The target is protein Mb2227c from Mycobacterium bovis.

Target sequence: MTVQNEPSAKTHGVILTEAAAAKAKSLLDQEGRDDLALRIAVQPGGCAGLRYNLFFDDRTLDGDQTAEFGGVRLIVDRMSAPYVEGASIDFVDTIEKQGFTIDNPNATGSCACGDSFN

Starting nanobody, numbered sequentially along the chain: QVQLQESGGGLVQPGGSLRLSCAASGFNIGLYNMYWVRQAPEKGLEWVSTIEALFGEPYYKDSVKGRFTVSRDNAKNTLYLQMNSLKPEDAAQYYCATLLRKKGRDIPYRGQGTQVTVSS

Every structure and outcome here came from computer prediction, and none was measured in the lab.

The first step changed the binder's Tyr59 to Glu and Arg101 to His. Tyr59, in CDR2, had hydrogen-bonded to target Arg51, while Arg101, in CDR3, had salt bridges to target Asp57 and Asp58 and a backbone hydrogen bond to Arg33. My read on the prediction: probably a loss in affinity. The variant could not be placed reliably on the target, so lost charge pairing is only a possible explanation. The starting design remained the template, the best design so far and the base for further mutations.

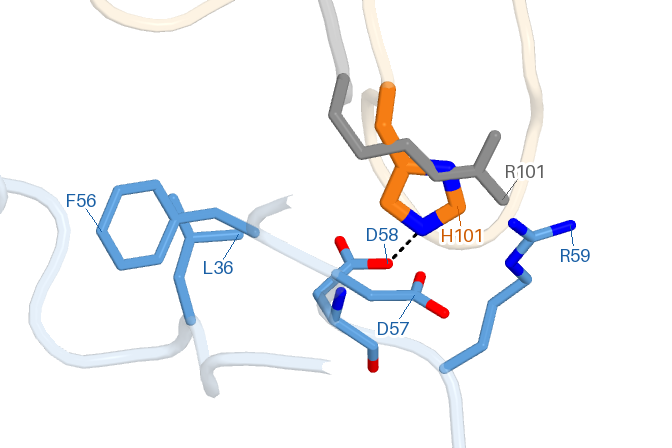
Arg101 to His, with the old side chain in gray, the new one in orange, and target Leu36, Phe56, Asp57, Asp58 and Arg59 in blue. Throughout, dashed lines are the polar contacts of just the one model drawn; a bond that most other predictions lack is treated as absent in the text.

Next came Leu54 to Asn in CDR2 and Gly104 to Tyr in CDR3. Binder Leu54 had rested against the target's Leu54, Phe55, Phe56 and Phe100, and Gly104 had a backbone hydrogen bond to target Asp58. The result was predicted to be a far looser binder than the template. No dependable binding geometry emerged, but a polar amide would plausibly suit that greasy patch poorly.

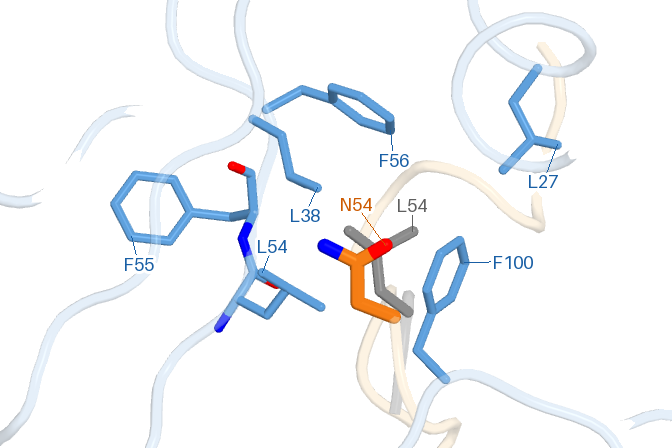
Leu54 to Asn, overlaid on the earlier pose, near target Leu54, Phe55, Phe56 and Phe100.

Leu54 to Tyr, Phe55 to Asp and Gly104 to Arg revisited both sites and added binder Phe55, which had touched target Tyr52, Leu54, Phe100, Thr101, Ile102 and Asp115. One would expect this variant to bind much more weakly. Its placement was also uncertain, though burying a charge among hydrophobic residues is usually costly.

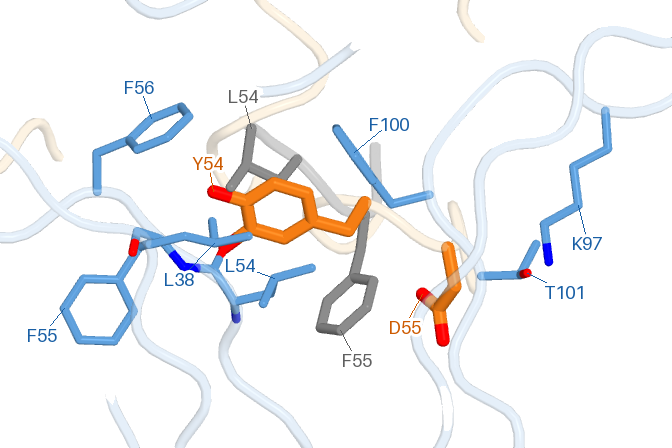
Leu54 to Tyr and Phe55 to Asp, near target Leu54, Phe56, Lys97 and Phe100.

The following step paired Leu31 to Lys with Phe55 to Glu. Leu31, in CDR1, had lain against target Leu27, Glu31 and Phe56. The computed verdict was a large loss in affinity. There was no trustworthy pose to inspect, but both mutations put charges where hydrophobic contacts had been.

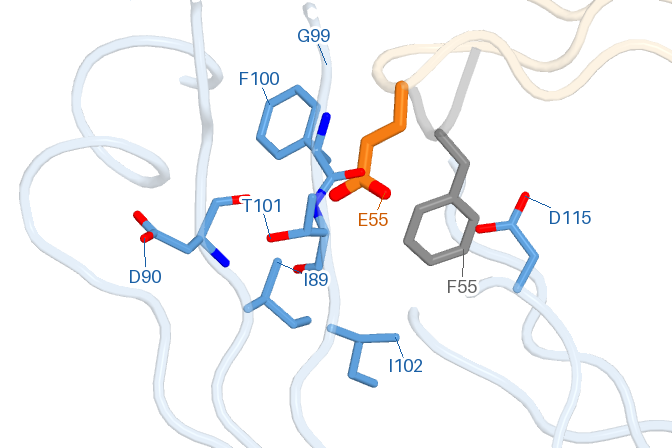
Phe55 to Glu, overlaid on the earlier pose, near target Phe100, Thr101, Ile102 and Asp115.

Leu31 to Met was then tried alone, at the same spot between the target's helix and its strand residue Phe56. The resulting binder was predicted to be tighter, and it became the template. Met31 touched the same residues as leucine had, so the contacts don't explain the gain; perhaps its flexible chain fitted more comfortably.

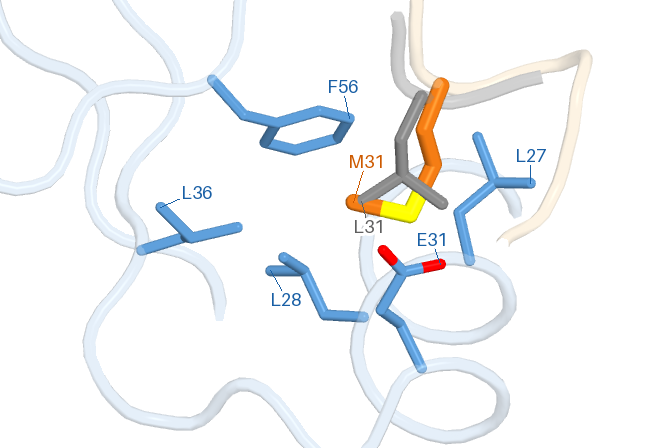
Leu31 to Met, near target Leu27, Glu31 and Phe56.

Asn28 to Ile in CDR1 came with Glu57 to Asn in CDR2. Asn28 had a backbone hydrogen bond to target Glu31, while Glu57 had a salt bridge to target Lys97 and touched Cys113. This variant was expected to bind more tightly, and both mutations were kept. Ile28 retained the backbone bond and added packing against target Gln30 and Glu31, and Asn57 hydrogen-bonded to target Asp115. Better coverage of the helix may have helped, though neither mutation was tested alone.

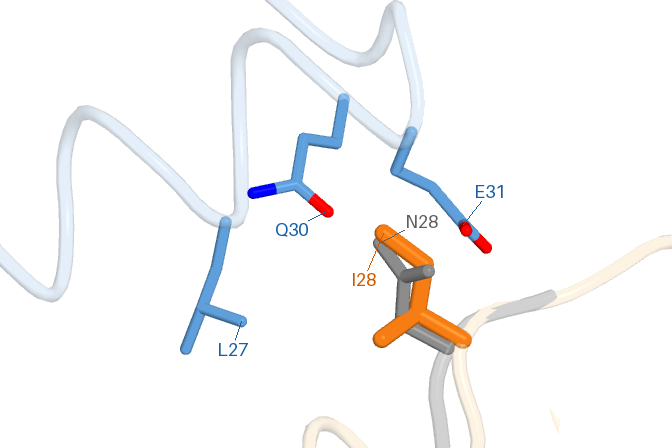
Asn28 to Ile, beside target Leu27, Gln30 and Glu31.

The next step combined Phe55 to Leu, Leu100 to Ile and Lys103 to Gly. Phe55 had occupied the hydrophobic patch; in CDR3, Leu100 had no lasting contact and Lys103 had a backbone hydrogen bond to target Asp58. I read the prediction as a gain in affinity, and this became the template. Leu55 still met target Leu54, Phe100, Ile102 and Asp115, Ile100 grazed Arg33, and Gly103 kept the backbone bond. Binder Arg101 lost contact with target Leu36. These contacts offer no clear reason for the gain.

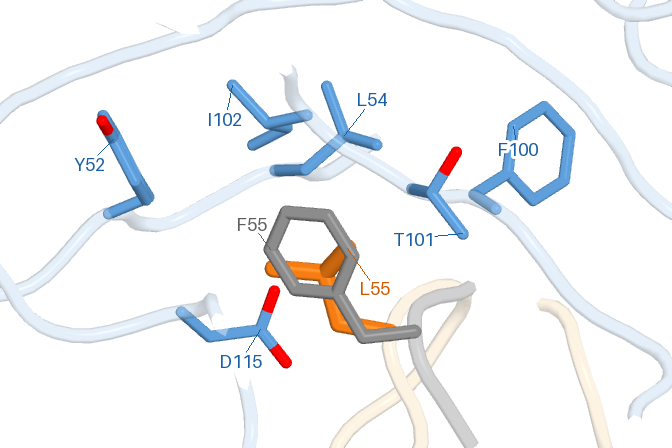
Phe55 to Leu, near target Tyr52, Leu54, Phe100 and Ile102.

Gly56 to Ala added a methyl group at a CDR2 position with no consistent target contact. The modelled binder was about as tight as the template, which stayed in place. Ala56 only brushed target Gln98, apparently too lightly to matter.

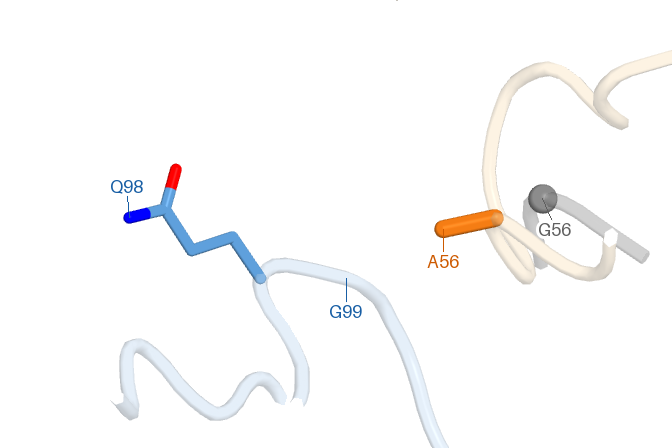
Gly56 to Ala, beside target Gln98 and Gly99.

Asn33 to Asp altered a CDR1 residue that also lacked a regular partner. One would expect this variant to bind about as tightly as the template, and it was not kept. Asp33 did not engage the target either, which probably made the new charge unimportant.

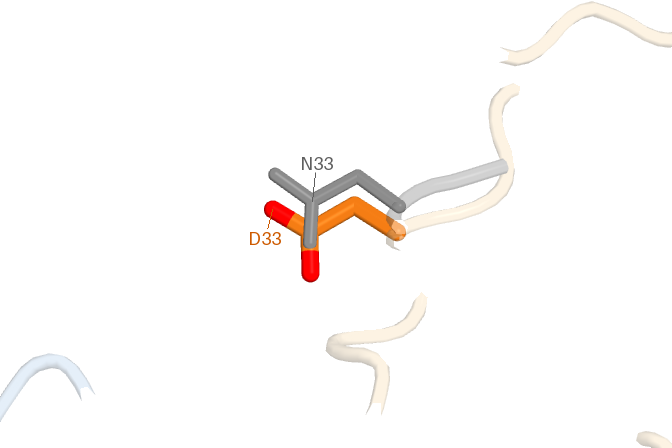
Asn33 to Asp, with no target residue near enough to draw.

Phe27 to Leu and Met31 to Tyr followed, both in CDR1. Phe27 had skimmed target Glu31, and Met31 had nestled against target Leu27, Glu31 and Phe56. The prediction pointed to a large loss in affinity, with no reliable pose. Tyrosine may be too bulky for that site, although losing Phe27 could also have disturbed the loop.

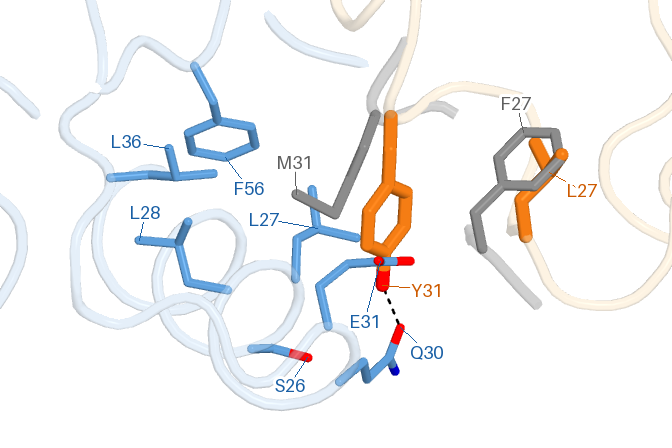
Met31 to Tyr and Phe27 to Leu, near target Leu27, Gln30, Glu31 and Phe56.

Gly56 to Ala then returned alongside Ala53 to Gly, at a CDR2 residue that had lightly touched target Leu54. The resulting binder was predicted to be tighter and became the template. Gly53 made no stable contact, Ala56 brushed target Lys97, Gln98 and Gly99, and binder Leu55 gained a backbone hydrogen bond to Lys97. Since Ala56 alone had made little difference, Gly53 seems to have mattered, by itself or in combination, perhaps by letting the loop settle differently.

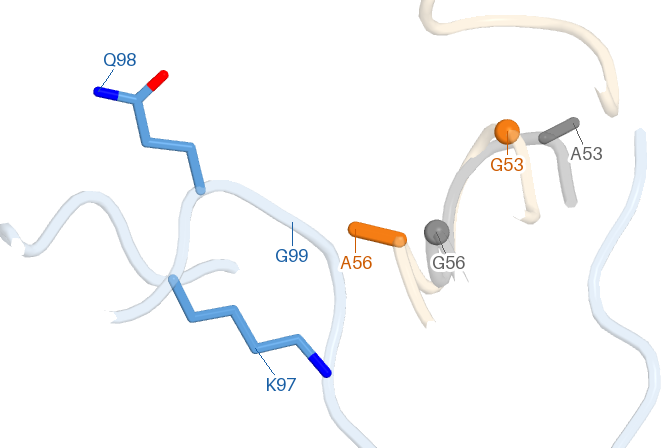
Gly56 to Ala and Ala53 to Gly, near target Lys97, Gln98 and Gly99.

Met31 to Ile was paired with Leu99 to Glu. Met31 had sat against the target's helix and Phe56, while Leu99, in CDR3, had no persistent contact. Binding was expected to stay about the same, so the template stood. Ile31 kept methionine's partners, Glu99 found none, and binder Tyr32 gained packing against target Glu31. Position 31 seemed to accept another medium-sized hydrophobic side chain.

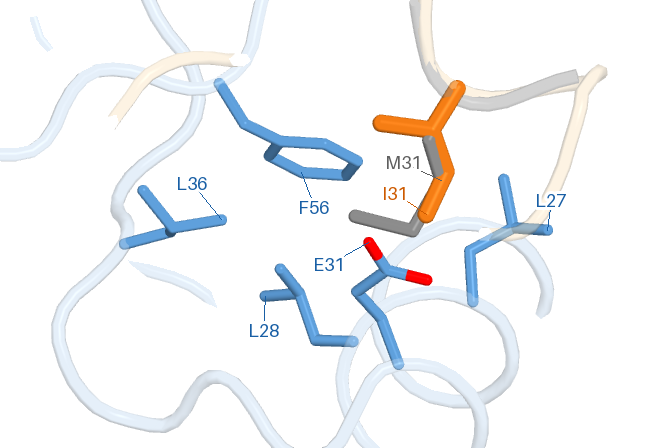
Met31 to Ile, near target Leu27, Glu31 and Phe56.

Tyr32 to Trp and Leu54 to Ala came next. Tyr32, in CDR1, had hydrogen-bonded to target Glu31, and Leu54 had lain on the hydrophobic patch, bonded backbone to backbone with target Phe100. My read on the prediction: probably no real difference, and the template was unchanged. Ala54 kept that bond but lost target Phe55 and Phe56, while Trp32 held on to Glu31 and reached target Leu36 and Phe56. The larger ring may have made up for what alanine gave away. Binder Arg72 also gained a hydrogen bond to the backbone of target Gln98.

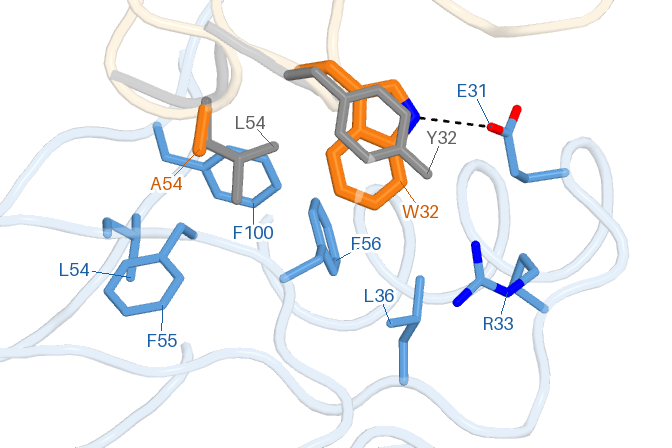
Leu54 to Ala and Tyr32 to Trp, near target Glu31, Leu36, Phe56 and Phe100.

Another step combined Ile28 to Ser, Met31 to Ile and Leu55 to Phe. Ile28 and Met31 had covered the target's helix, and Leu55 had touched target Tyr52, Leu54, Phe100 and Ile102. The result was modelled as a far looser binder. Ser28 hydrogen-bonded to target Glu31 but gave up the packing on Leu27, Gln30 and Glu31, whereas Ile31 and Phe55 kept their sites. Binder Tyr32 lost its bond to Glu31, and Arg101 lost its salt bridge to target Asp58 and its packing against Arg59. Reduced helix contact is a plausible cause, but it was not isolated.

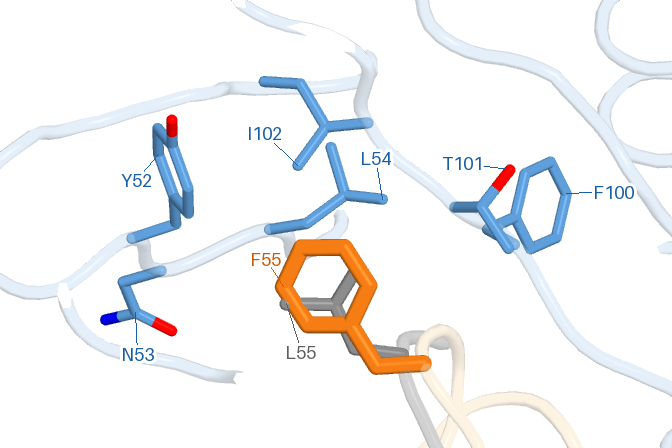
Leu55 to Phe, near target Tyr52, Leu54, Phe100 and Ile102.

Leu54 to Ile, Leu55 to Ile and Ile100 to Tyr changed both leucines on the hydrophobic patch and a residue that had grazed target Arg33. One would expect this variant to bind much more weakly than the template. Ile54 lost target Phe55, and Ile55 retained only target Leu54, although Tyr100 gained hydrogen bonds to target Glu31 and Arg33. Isoleucine branches closer to the backbone than leucine, so shape probably mattered here as well as greasiness.

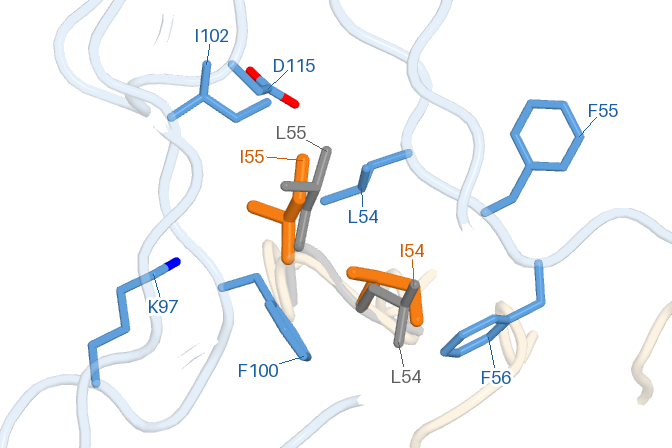
Leu54 to Ile and Leu55 to Ile, near target Leu54, Phe55, Phe56, Phe100 and Ile102.

Phe27 to Lys and Met31 to Glu replaced two residues that had touched target Glu31, the first only faintly. The computed outcome was a large loss in affinity. Lys27 sat near target Arg33, and the binder's new Glu31 kept methionine's contacts but lay close to the target's own Glu31, so like charges probably repelled. In CDR3, backbone bonds to target Arg33 and Asp58 also disappeared.

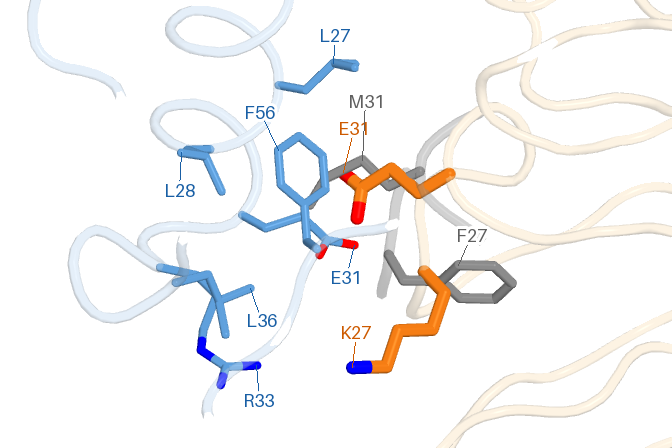
Met31 to Glu and Phe27 to Lys, near target Leu27, Glu31, Arg33 and Phe56.

Met31 to Ile was also tried with Arg101 to Pro. Met31 had its usual partners, and Arg101 had salt bridges to target Asp57 and Asp58 while lying against the positively charged Arg59. The resulting binder was predicted to be about as tight as the template and was not adopted. Ile31 kept the same contacts, while Pro101 preserved the backbone bond to target Arg33 and leaned on Leu36. Binder Tyr32 gained packing against target Glu31. New packing and less repulsion may have offset the missing salt bridges.

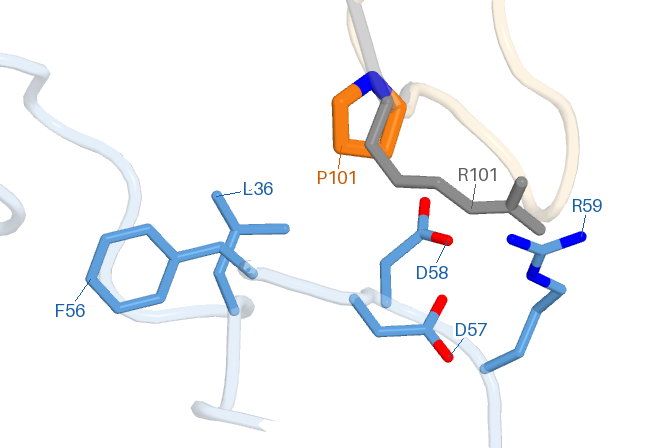
Arg101 to Pro, near target Leu36, Asp57, Asp58 and Arg59.

The best design overall carried Asn28 to Ile, Leu31 to Met, Ala53 to Gly, Phe55 to Leu, Gly56 to Ala, Glu57 to Asn, Leu100 to Ile and Lys103 to Gly. It was predicted to bind far better than the start, with a confidently modelled interface.

Final sequence: QVQLQESGGGLVQPGGSLRLSCAASGFIIGMYNMYWVRQAPEKGLEWVSTIEGLLANPYYKDSVKGRFTVSRDNAKNTLYLQMNSLKPEDAAQYYCATLIRKGGRDIPYRGQGTQVTVSS

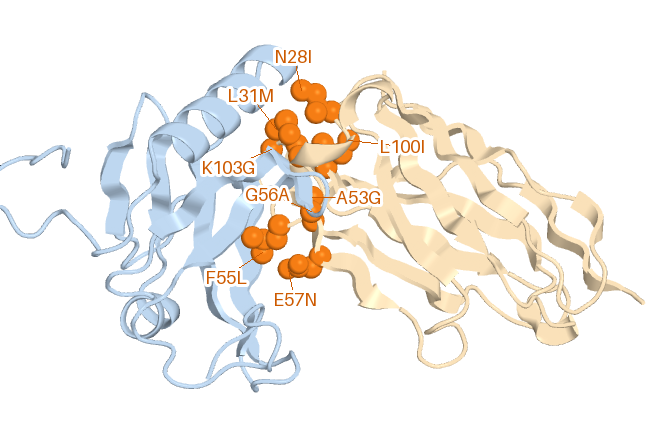
The final complex, with the target in pale blue, the binder in pale orange and the side chains that differ from the start as orange spheres.

The predictions favored well-fitted hydrophobic side chains in two places. Against the target's helix, that meant Ile at binder position 28 and Met or Ile at 31, with an aromatic hydrogen-bond donor at 32 for target Glu31. On the strand patch around target Leu54 and Phe100, it meant Leu at binder positions 54 and 55, flanked by Gly53 and Ala56. Ala54 was tolerated alongside Trp32.

Around these patches, the favored design had hydrogen bonds from Asn57 to target Lys97 and from Tyr59 to target Arg51. Its CDR3 made backbone bonds to target Arg33 and Asp58 through position 101, where Arg or Pro served, and glycines 103 and 104. Although the evidence came from combined mutations, the predictions argued against charges at binder positions 31 and 55, tyrosine at 31, Asn or Tyr at 54, paired isoleucines at 54 and 55, and bulky replacements for Gly104.